Shaping a nanobody for a GRAM domain-containing protein

A tryptophan presents its broad ring on one strand of the target, a GRAM domain-containing protein from Bacteroidota, amid small and polar neighbors. The binder is a nanobody, and both chains are numbered sequentially, without an antibody numbering scheme. Every structure here, and every gain, loss or tie, is computed rather than measured.

Target sequence, possibly one domain of the protein: MLTPDEHIEIEDTTNLWRGIEAVGGKLYLTNKKLVFKPHKLNIQKGQINIHYNNITEIRKRKTAKVIDNGIQIKTHDGNEFNFVINEREKWIEKLNNKIK

Starting nanobody: QVQLQESGGGLVQAGGSLRLSCAGSGRFSIIDFLAWFRQAPGKEREFVSSIFTDNGFTVYRDSVKGRFTIARDNAANAVYLQMNSLKPEDTAVYYCAAFSGADDYWYWGQGTQVTVSS

Modelled complex:
Amino acid sequence: MLTPDEHIEIEDTTNLWRGIEAVGGKLYLTNKKLVFKPHKLNIQKGQINIHYNNITEIRKRKTAKVIDNGIQIKTHDGNEFNFVINEREKWIEKLNNKIK
Amino acid sequence: QVQLQESGGGLVQAGGSLRLSCAGSGRFSIIDFLAWFRQAPGKEREFVSSIFTDNGFTVYRDSVKGRFTIARDNAANAVYLQMNSLKPEDTAVYYCAAFSGADDYWYWGQGTQVTVSS
């Protein structure tokens, strides 16, 4: 859920690697956080919120070791989020601007 | 655990169109995405396009964007590549492929020849 001062700046279709399974959904970049919403309605615990001040690293990642369309995000708590997304340079640029 | 068979290749004039098909069999529940690759003589195999099984997310090599369309039958283990505005540089053997994160493994078809003449 968005707060009153929160708005979506960009969004796109994505897949998130949940362990060994790619889960389809939408990725939202807001003024406060990165939000992943899985597309299947019965996956309520699948939504992920990544506040920008928790991000320690943003890296490019190869999907299946071949395709240059992945982004890896690491957080202070040791979690790692591997997204597959088109126009990843745009996403990386926007994220870097949000974290400093 | 997964078998893939391509069809639909052939000879076509530049500017023309072809539709490639890939029929799959076996344990497709473990497949995260399907893809097309191609290999021209004397060159390395290169990625062309992919489609994710969960939400239909598509990816295209830059040189084919706007000309090629990948599609999947919702109920079938089948993937298609509609190739429009073909150029001689698209000449290659086209391979259907499937990737399983669970197996950490690529499954490949045998390939189908596409030849684009001027």
């Amino acid at each position: 859920m968005l707060t009153p001062d929160e708005h979506i700046e960009i969004e796109d279709t994505t897949n998130l690697w949940r362990g060994i399974e790619a889960v389809g959904g939408k990725l939202y970049l807001t003024n406060k956080k990165l939000v992943f919403k899985p597309h299947k309605l019965n996956i309520q615990k699948g939504q992920i919120n990544i506040h920008y001040n928790n991000i320690t690293e943003i890296r490019k990642r190869k999907t299946a070791k071949v395709i240059d369309n992945g982004i890896q995000i690491k957080t202070h708590d040791g979690n790692e989020f591997n997204f597959v997304i088109n126009e990843r340079e745009k996403w990386i640029e926007k994220l870097n601007n949000k974290i400093k | 655990q997964v078998q893939l068979q391509e069809s639909g290749g052939g000879l076509v004039q530049a500017g023309g169109s072809l539709r490639l098909s890939c029929a799959g069999s076996g344990r497709f529940s473990i497949i995260d995405f399907l893809a097309w690759f191609r290999q021209a003589p004397g060159k390395e195999r290169e990625f062309v396009s992919s489609i994710f099984t969960d939400n239909g997310f598509t990816v295209y090599r830059d040189s084919v964007k706007g000309r090629f369309t990948i599609a999947r039958d919702n109920a079938a283990n089948a993937v298609y590549l509609q190739m429009n505005s073909l150029k001689p540089e698209d000449t290659a053997v086209y391979y259907c492929a499937a990737f399983s994160g669970a197996d950490d493994y690529w499954y490949w078809g045998q390939g189908t020849q596409v030849t684009v003449s001027s």

Every replacement is in the nanobody, and each design is built on and compared with the best design so far.

What follows from changing phenylalanine 52 to tryptophan, phenylalanine 57 to tyrosine and valine 59 to isoleucine, all in CDR2? Phe52 rests against target Asn15, Ala22 and Val84, Phe57 spans target Thr13, Thr14 and Val84 through Asn86, and Val59 grazes target Asn69 and Asn86. Predicted affinity is far lower, with no reliable binding pose. All three side chains grow, so crowding is plausible.

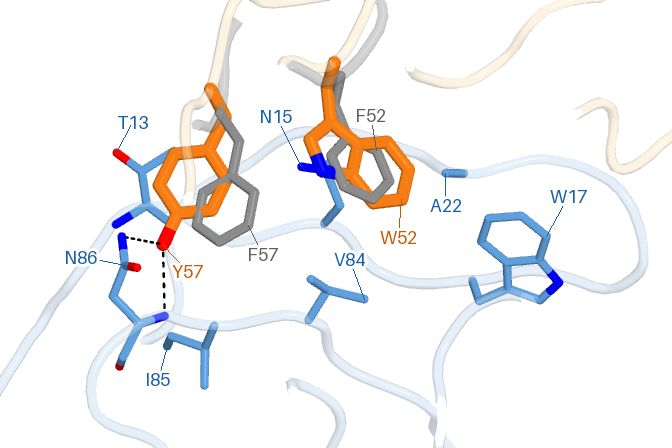
Phe57 to tyrosine and Phe52 to tryptophan near target Asn15, Ala22 and Val84, with old side chains gray, new ones orange and target residues blue. Here and below, any dashes link polar atoms that lie close in one sampled model; the discussion ignores those that don't recur across predictions.

How about phenylalanine 52 to serine, aspartate 54 to leucine and, in CDR3, glycine 101 to aspartate? Asp54 hydrogen-bonds to target His39 and the Gly24 backbone and pairs with target Lys40, while Gly101 brushes target Trp17 and Ile20. Again predicted affinity is much lower and the pose uncertain. Losing both the ring at 52 and the polar group at 54 may be responsible.

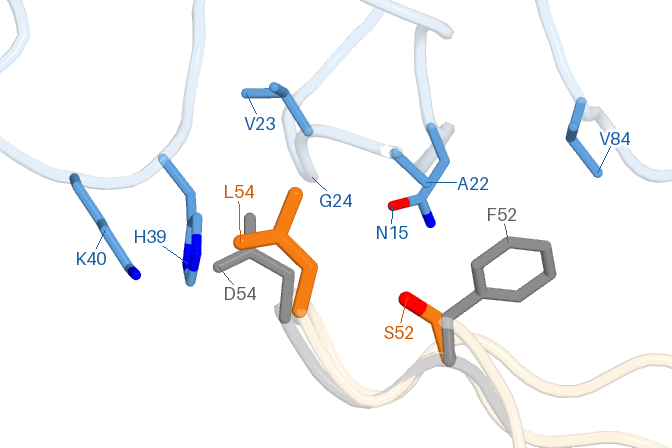
Asp54 to leucine and Phe52 to serine, overlaid on the earlier pose near target Ala22, His39 and Lys40.

What happens with aspartate 32 to asparagine, phenylalanine 57 to leucine and glycine 101 to alanine? Asp32, in CDR1, lies against target Trp17 and bonds to the target's Ala22 backbone. Predicted affinity is higher, and all three replacements carry forward. Asn32 bonds to the target's Ile20 backbone instead, Leu57 retains target Thr13, Thr14 and Val84, and Ala101 settles against target Trp17 and Ile20. The added methyl may suit that nonpolar patch, though the credit cannot be divided. Meanwhile, binder Asp54 loses its bonds to target His39 and Lys40.

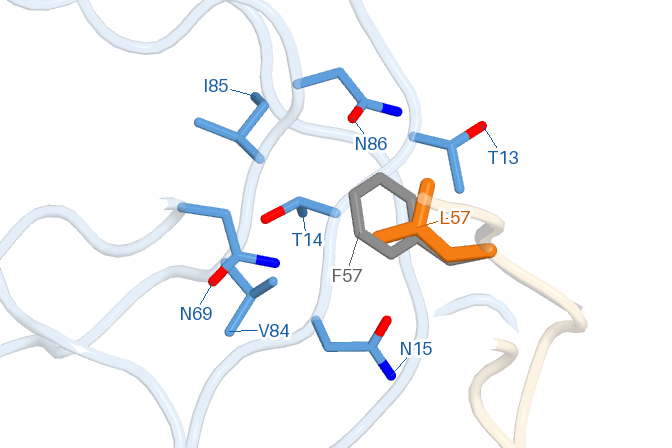
Phe57 to leucine beside target Thr13, Thr14 and Val84.

Does phenylalanine 99 to tyrosine matter, where this CDR3 ring touches target Ala64? Predicted affinity is about the same, so Phe99 stays. Tyrosine also reaches target Trp17, but its hydroxyl apparently adds little.

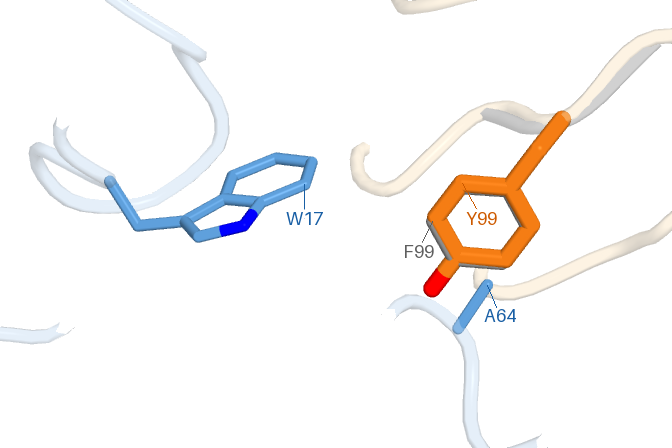
Phe99 to tyrosine beside target Trp17 and Ala64.

How do phenylalanine 52 to histidine, aspartate 54 to valine and threonine 58 to leucine fare? Phe52 sits as before, Asp54 holds the target's Gly24 backbone, and the backbone of Thr58 bonds to target Asn86. The result is far lower predicted affinity and no dependable pose. A more polar ring at 52 may fit the target's Ala22 and Val84 poorly, but any of the three could contribute.

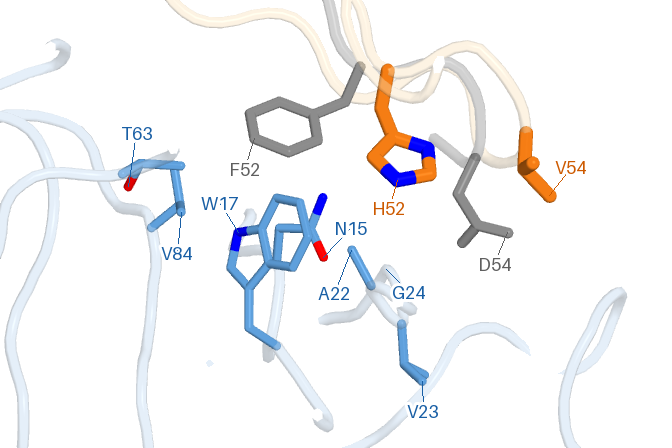
Phe52 to histidine and Asp54 to valine near target Ala22, Gly24 and Val84.

And phenylalanine 33 to leucine, phenylalanine 52 to tyrosine and threonine 58 to aspartate? Phe33, in CDR1, covers target Thr63, Ala64 and Ile67, so two nonpolar contact areas change together. Predicted affinity is much lower, and no convincing pose emerges to show which change matters.

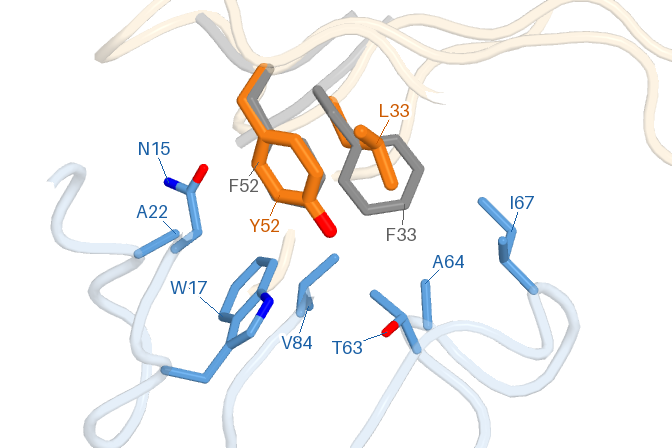
Phe52 to tyrosine and Phe33 to leucine near target Ala22, Val84, Ala64 and Ile67.

What does glycine 56 to serine do, at a CDR2 position without lasting target contact? It leaves predicted affinity lower. Serine makes no steady contact either, so the cause may lie in the loop, where glycine permits backbone angles that other residues resist.

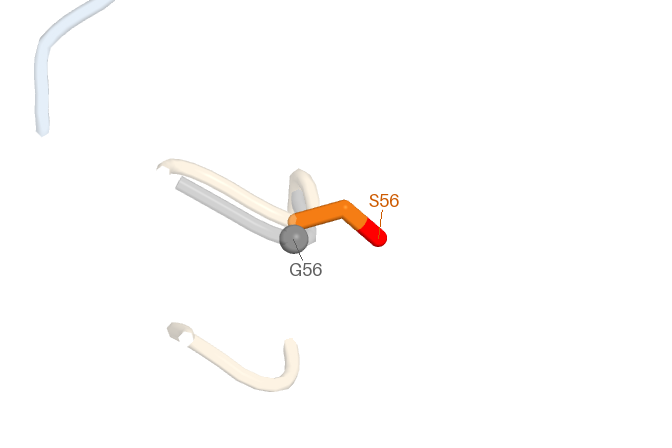
Gly56 to serine, with no target residue close enough to draw.

What comes of aspartate 54 to leucine, leucine 57 to serine and alanine 102 to leucine? The originals meet, respectively, the target's Gly24 backbone, its Thr13, Thr14 and Val84, and its Ile20. Predicted affinity ends up far lower, without a trustworthy pose. Position 54 may need a polar group, although the other replacements cloud that reading.

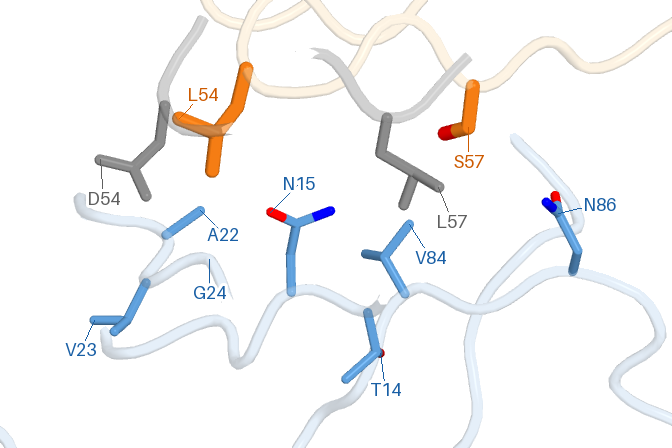
Asp54 to leucine and Leu57 to serine near target Gly24, Thr14 and Val84.

What about aspartate 54 to serine alone, at the same contact with the target's Gly24 backbone? This design has higher predicted affinity and becomes the best design so far. Ser54 hydrogen-bonds to target Asn15. With the salt bridge already gone, a small neutral hydroxyl probably fits more easily than a charge.

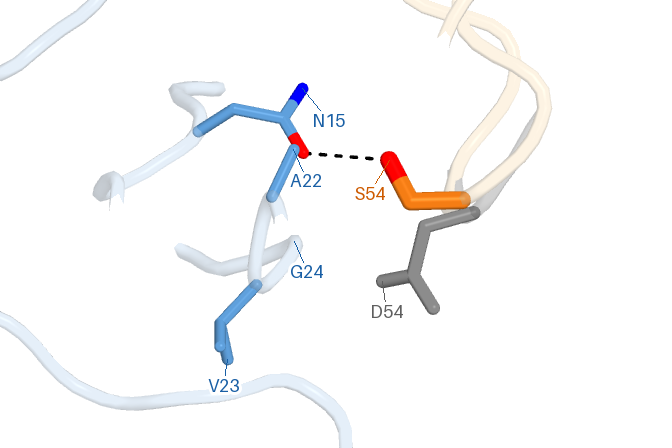
Asp54 to serine beside target Asn15 and Gly24.

How does phenylalanine 99 to methionine play out against target Ala64? Predicted affinity is lower. Methionine touches target Trp17 as well as Ala64, but a flexible chain may fill the space less well than a flat ring.

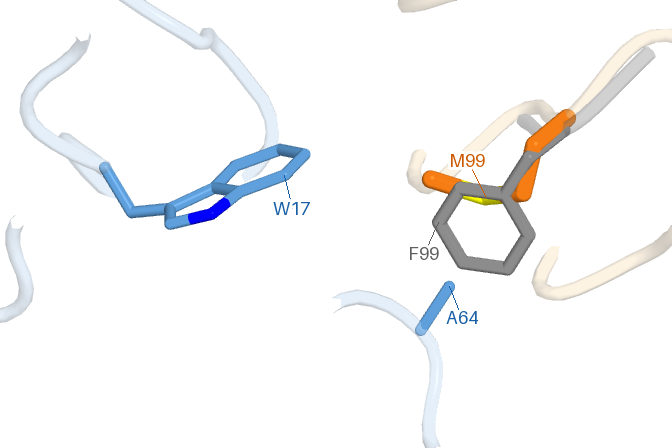
Phe99 to methionine beside target Trp17 and Ala64.

Where do asparagine 32 to aspartate, asparagine 55 to arginine and leucine 57 to serine lead? Asn32 meets target Trp17 and Ile20, and Leu57 covers target Thr13, Thr14 and Val84. Asn55, in CDR2, hydrogen-bonds to target Asn15, His39 and the Thr14 backbone while nestling against target Gly24. They lead to much lower predicted affinity. Asp32 only skims target Ile20, Arg55 keeps just target His39, and Ser57 bonds to target Asn15 but leaves Val84. New contacts, including a salt bridge from binder Asp104 to target Lys65, apparently cannot compensate.

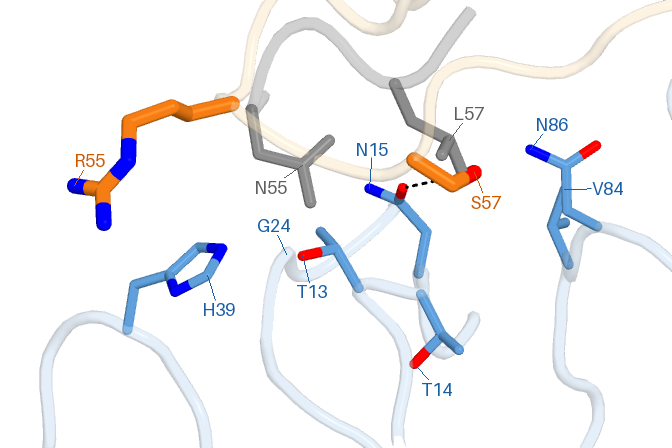
Asn55 to arginine and Leu57 to serine near target Thr14, Asn15 and His39.

What of asparagine 32 to methionine, serine 50 to tyrosine and asparagine 55 to serine? Both asparagines make the hydrogen bonds just described, and Ser50, in CDR2, lightly touches target Ile67. Predicted affinity is far lower, with the pose unresolved. Lost amide bonds or the bulk of tyrosine could each explain it.

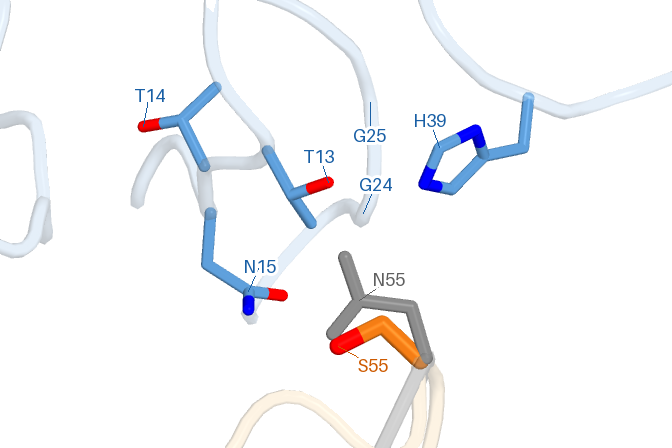
Asn55 to serine, overlaid on the earlier pose near target Thr14, Asn15 and His39.

What does asparagine 55 to alanine do by itself, amid target Thr14, Asn15, Gly24 and His39? Predicted affinity is much lower. Ala55 retains only a bond from its backbone to target His39, and binder Leu57 loses target Thr14. This single replacement suggests that the amide, which both donates and accepts hydrogen bonds, anchors the loop.

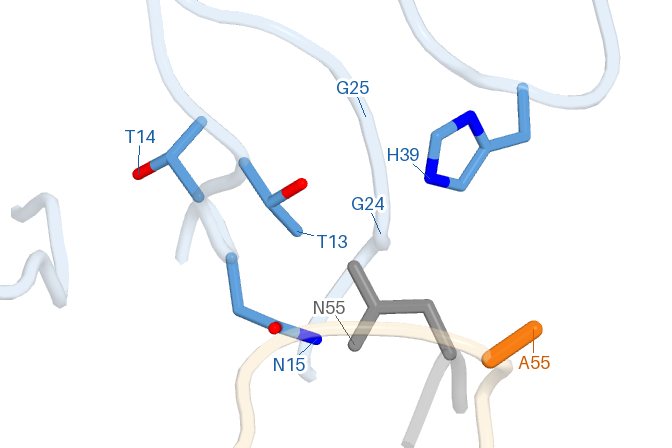
Asn55 to alanine beside target Thr14, Asn15 and His39.

Does leucine 34 to methionine, at a CDR1 position with no steady target contact, make a difference? Predicted affinity is essentially unchanged, and Leu34 remains. Methionine, similarly nonpolar, does not engage the target either.

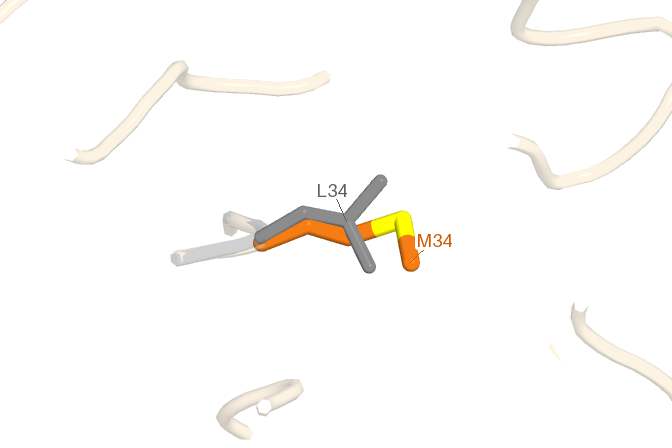
Leu34 to methionine, with no target residue near enough to show.

How does phenylalanine 99 to leucine compare next to target Ala64? Far lower predicted affinity results, although leucine still touches that residue. The contacts do not explain the drop, but the results with tyrosine and methionine also point to a preference for an aromatic ring.

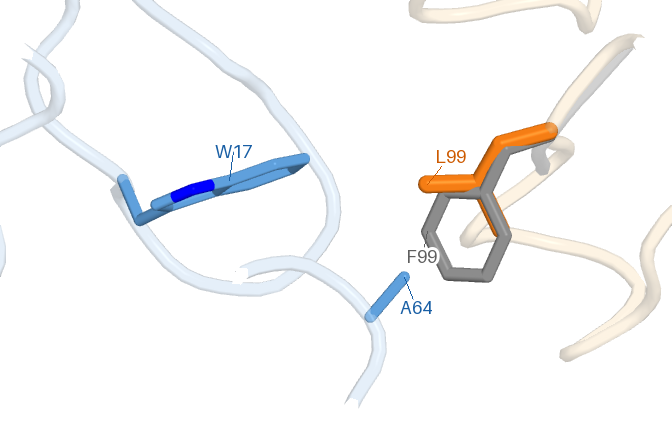
Phe99 to leucine near target Trp17 and Ala64.

What happens with valine 59 to aspartate, where valine just brushes target Ile67, Asn69 and Asn86? Predicted affinity is higher, and Asp59 is carried forward. Its carboxylate hydrogen-bonds to target Asn69, likely making better use of this polar edge than valine can.

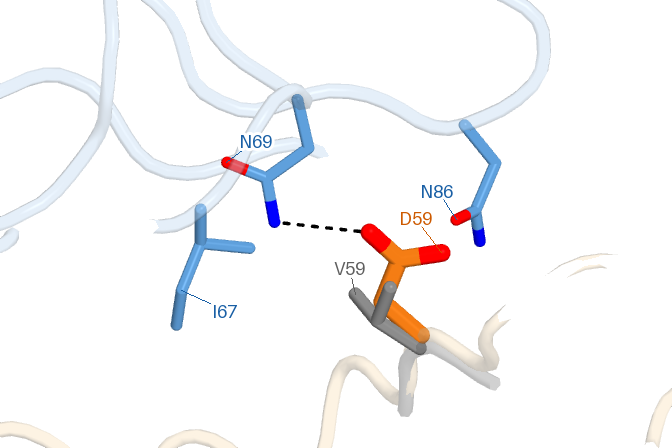
Val59 to aspartate beside target Ile67, Asn69 and Asn86.

Does threonine 58 to serine matter to a residue whose backbone bonds to target Asn86? Predicted affinity holds roughly level, so Thr58 stays. The bond persists, as expected when the main chain makes it.

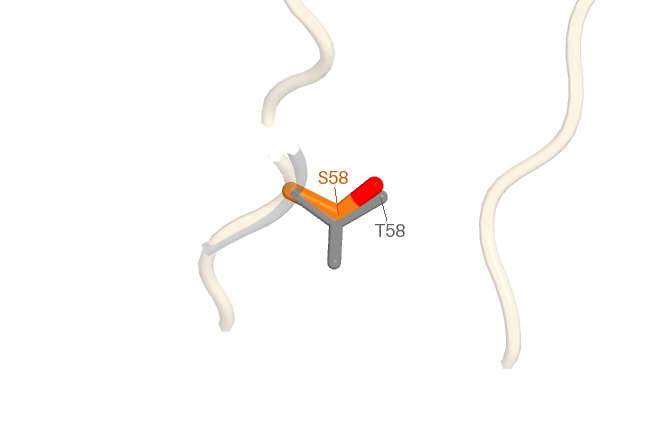
Thr58 to serine, with no target residue within drawing range.

What about phenylalanine 33 to methionine, over target Thr63, Ala64 and Ile67? There is little change in predicted affinity, and Phe33 is retained. Methionine keeps only target Ile67, but binder Asp104 gains a salt bridge to target Lys65, perhaps offsetting the loss.

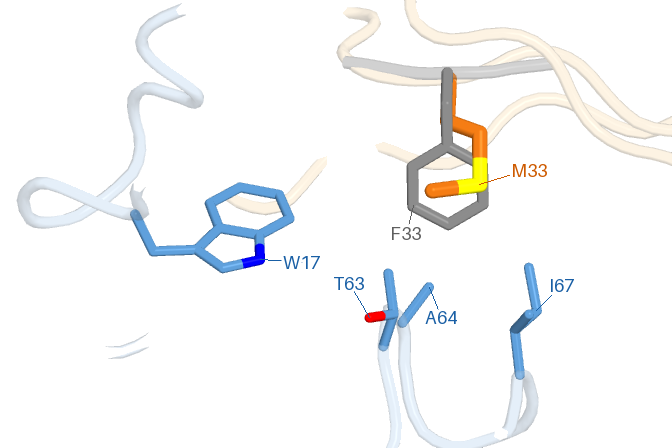
Phe33 to methionine near target Thr63, Ala64 and Ile67.

How do phenylalanine 52 to tyrosine, threonine 58 to glutamine and alanine 101 to methionine work together? Phe52 now contacts target Asn15, Trp17, Ala22 and Val84, Thr58 holds target Asn86, and Ala101 meets target Trp17 and Ile20. Predicted affinity is far lower, and the pose shifts. Tyr52 bonds to target Trp17 but leaves Val84, Gln58 loses target Asn86, and Met101 keeps alanine's partners. Binder Asn32 also loses target Trp17 and Ile20. The larger side chains may push the nanobody out of place.

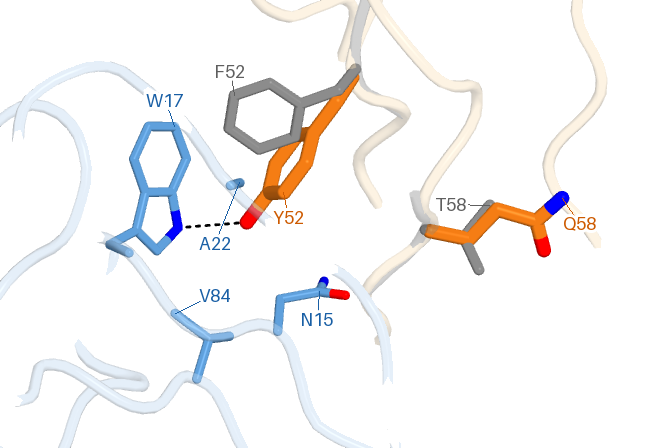
Phe52 to tyrosine and Thr58 to glutamine near target Trp17, Ala22 and Val84, with the old binder overlaid on the new pose.

The best design overall carries Asn32, Ser54, Leu57, Asp59 and Ala101. Its predicted affinity is far higher than that of the starting nanobody, and its interface is modelled with confidence.

Final nanobody: QVQLQESGGGLVQAGGSLRLSCAGSGRFSIINFLAWFRQAPGKEREFVSSIFTSNGLTDYRDSVKGRFTIARDNAANAVYLQMNSLKPEDTAVYYCAAFSAADDYWYWGQGTQVTVSS

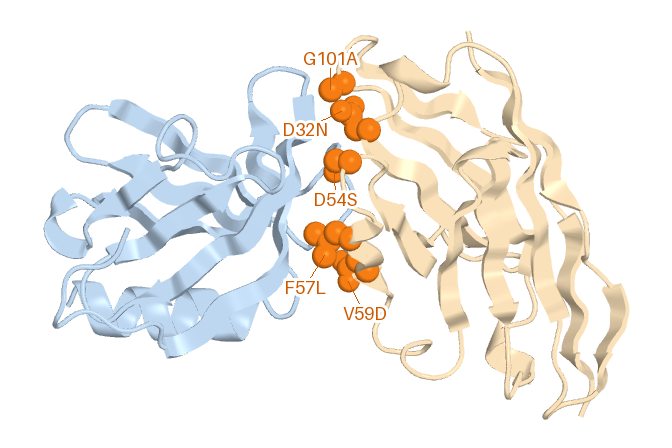
The final complex, with the target pale blue, the binder pale orange and side chains that differ from the start as orange spheres.

The predictions favor precise polar contacts from CDR2: asparagine at 55 for target Thr14, Asn15 and His39, serine at 54 for target Asn15, aspartate at 59 for target Asn69, and a backbone bond from 58 to target Asn86, with glycine kept at 56. Around target Trp17 and Ile20 they favor Asn32 and Ala101, which arrive together with Leu57 over target Val84. They also favor an aromatic ring at 99 and phenylalanine at 52, where every design with a replacement fares much worse, though always alongside other changes. Binder Phe33, Phe37, Phe47 and Trp106 supply nonpolar cover for the target loop from Thr63 to Ile67, with methionine tolerated at 33. The predictions argue against removing the amide at 55 or the ring at 99 and, less certainly, against nonpolar residues at 54 or enlarging several interface side chains at once.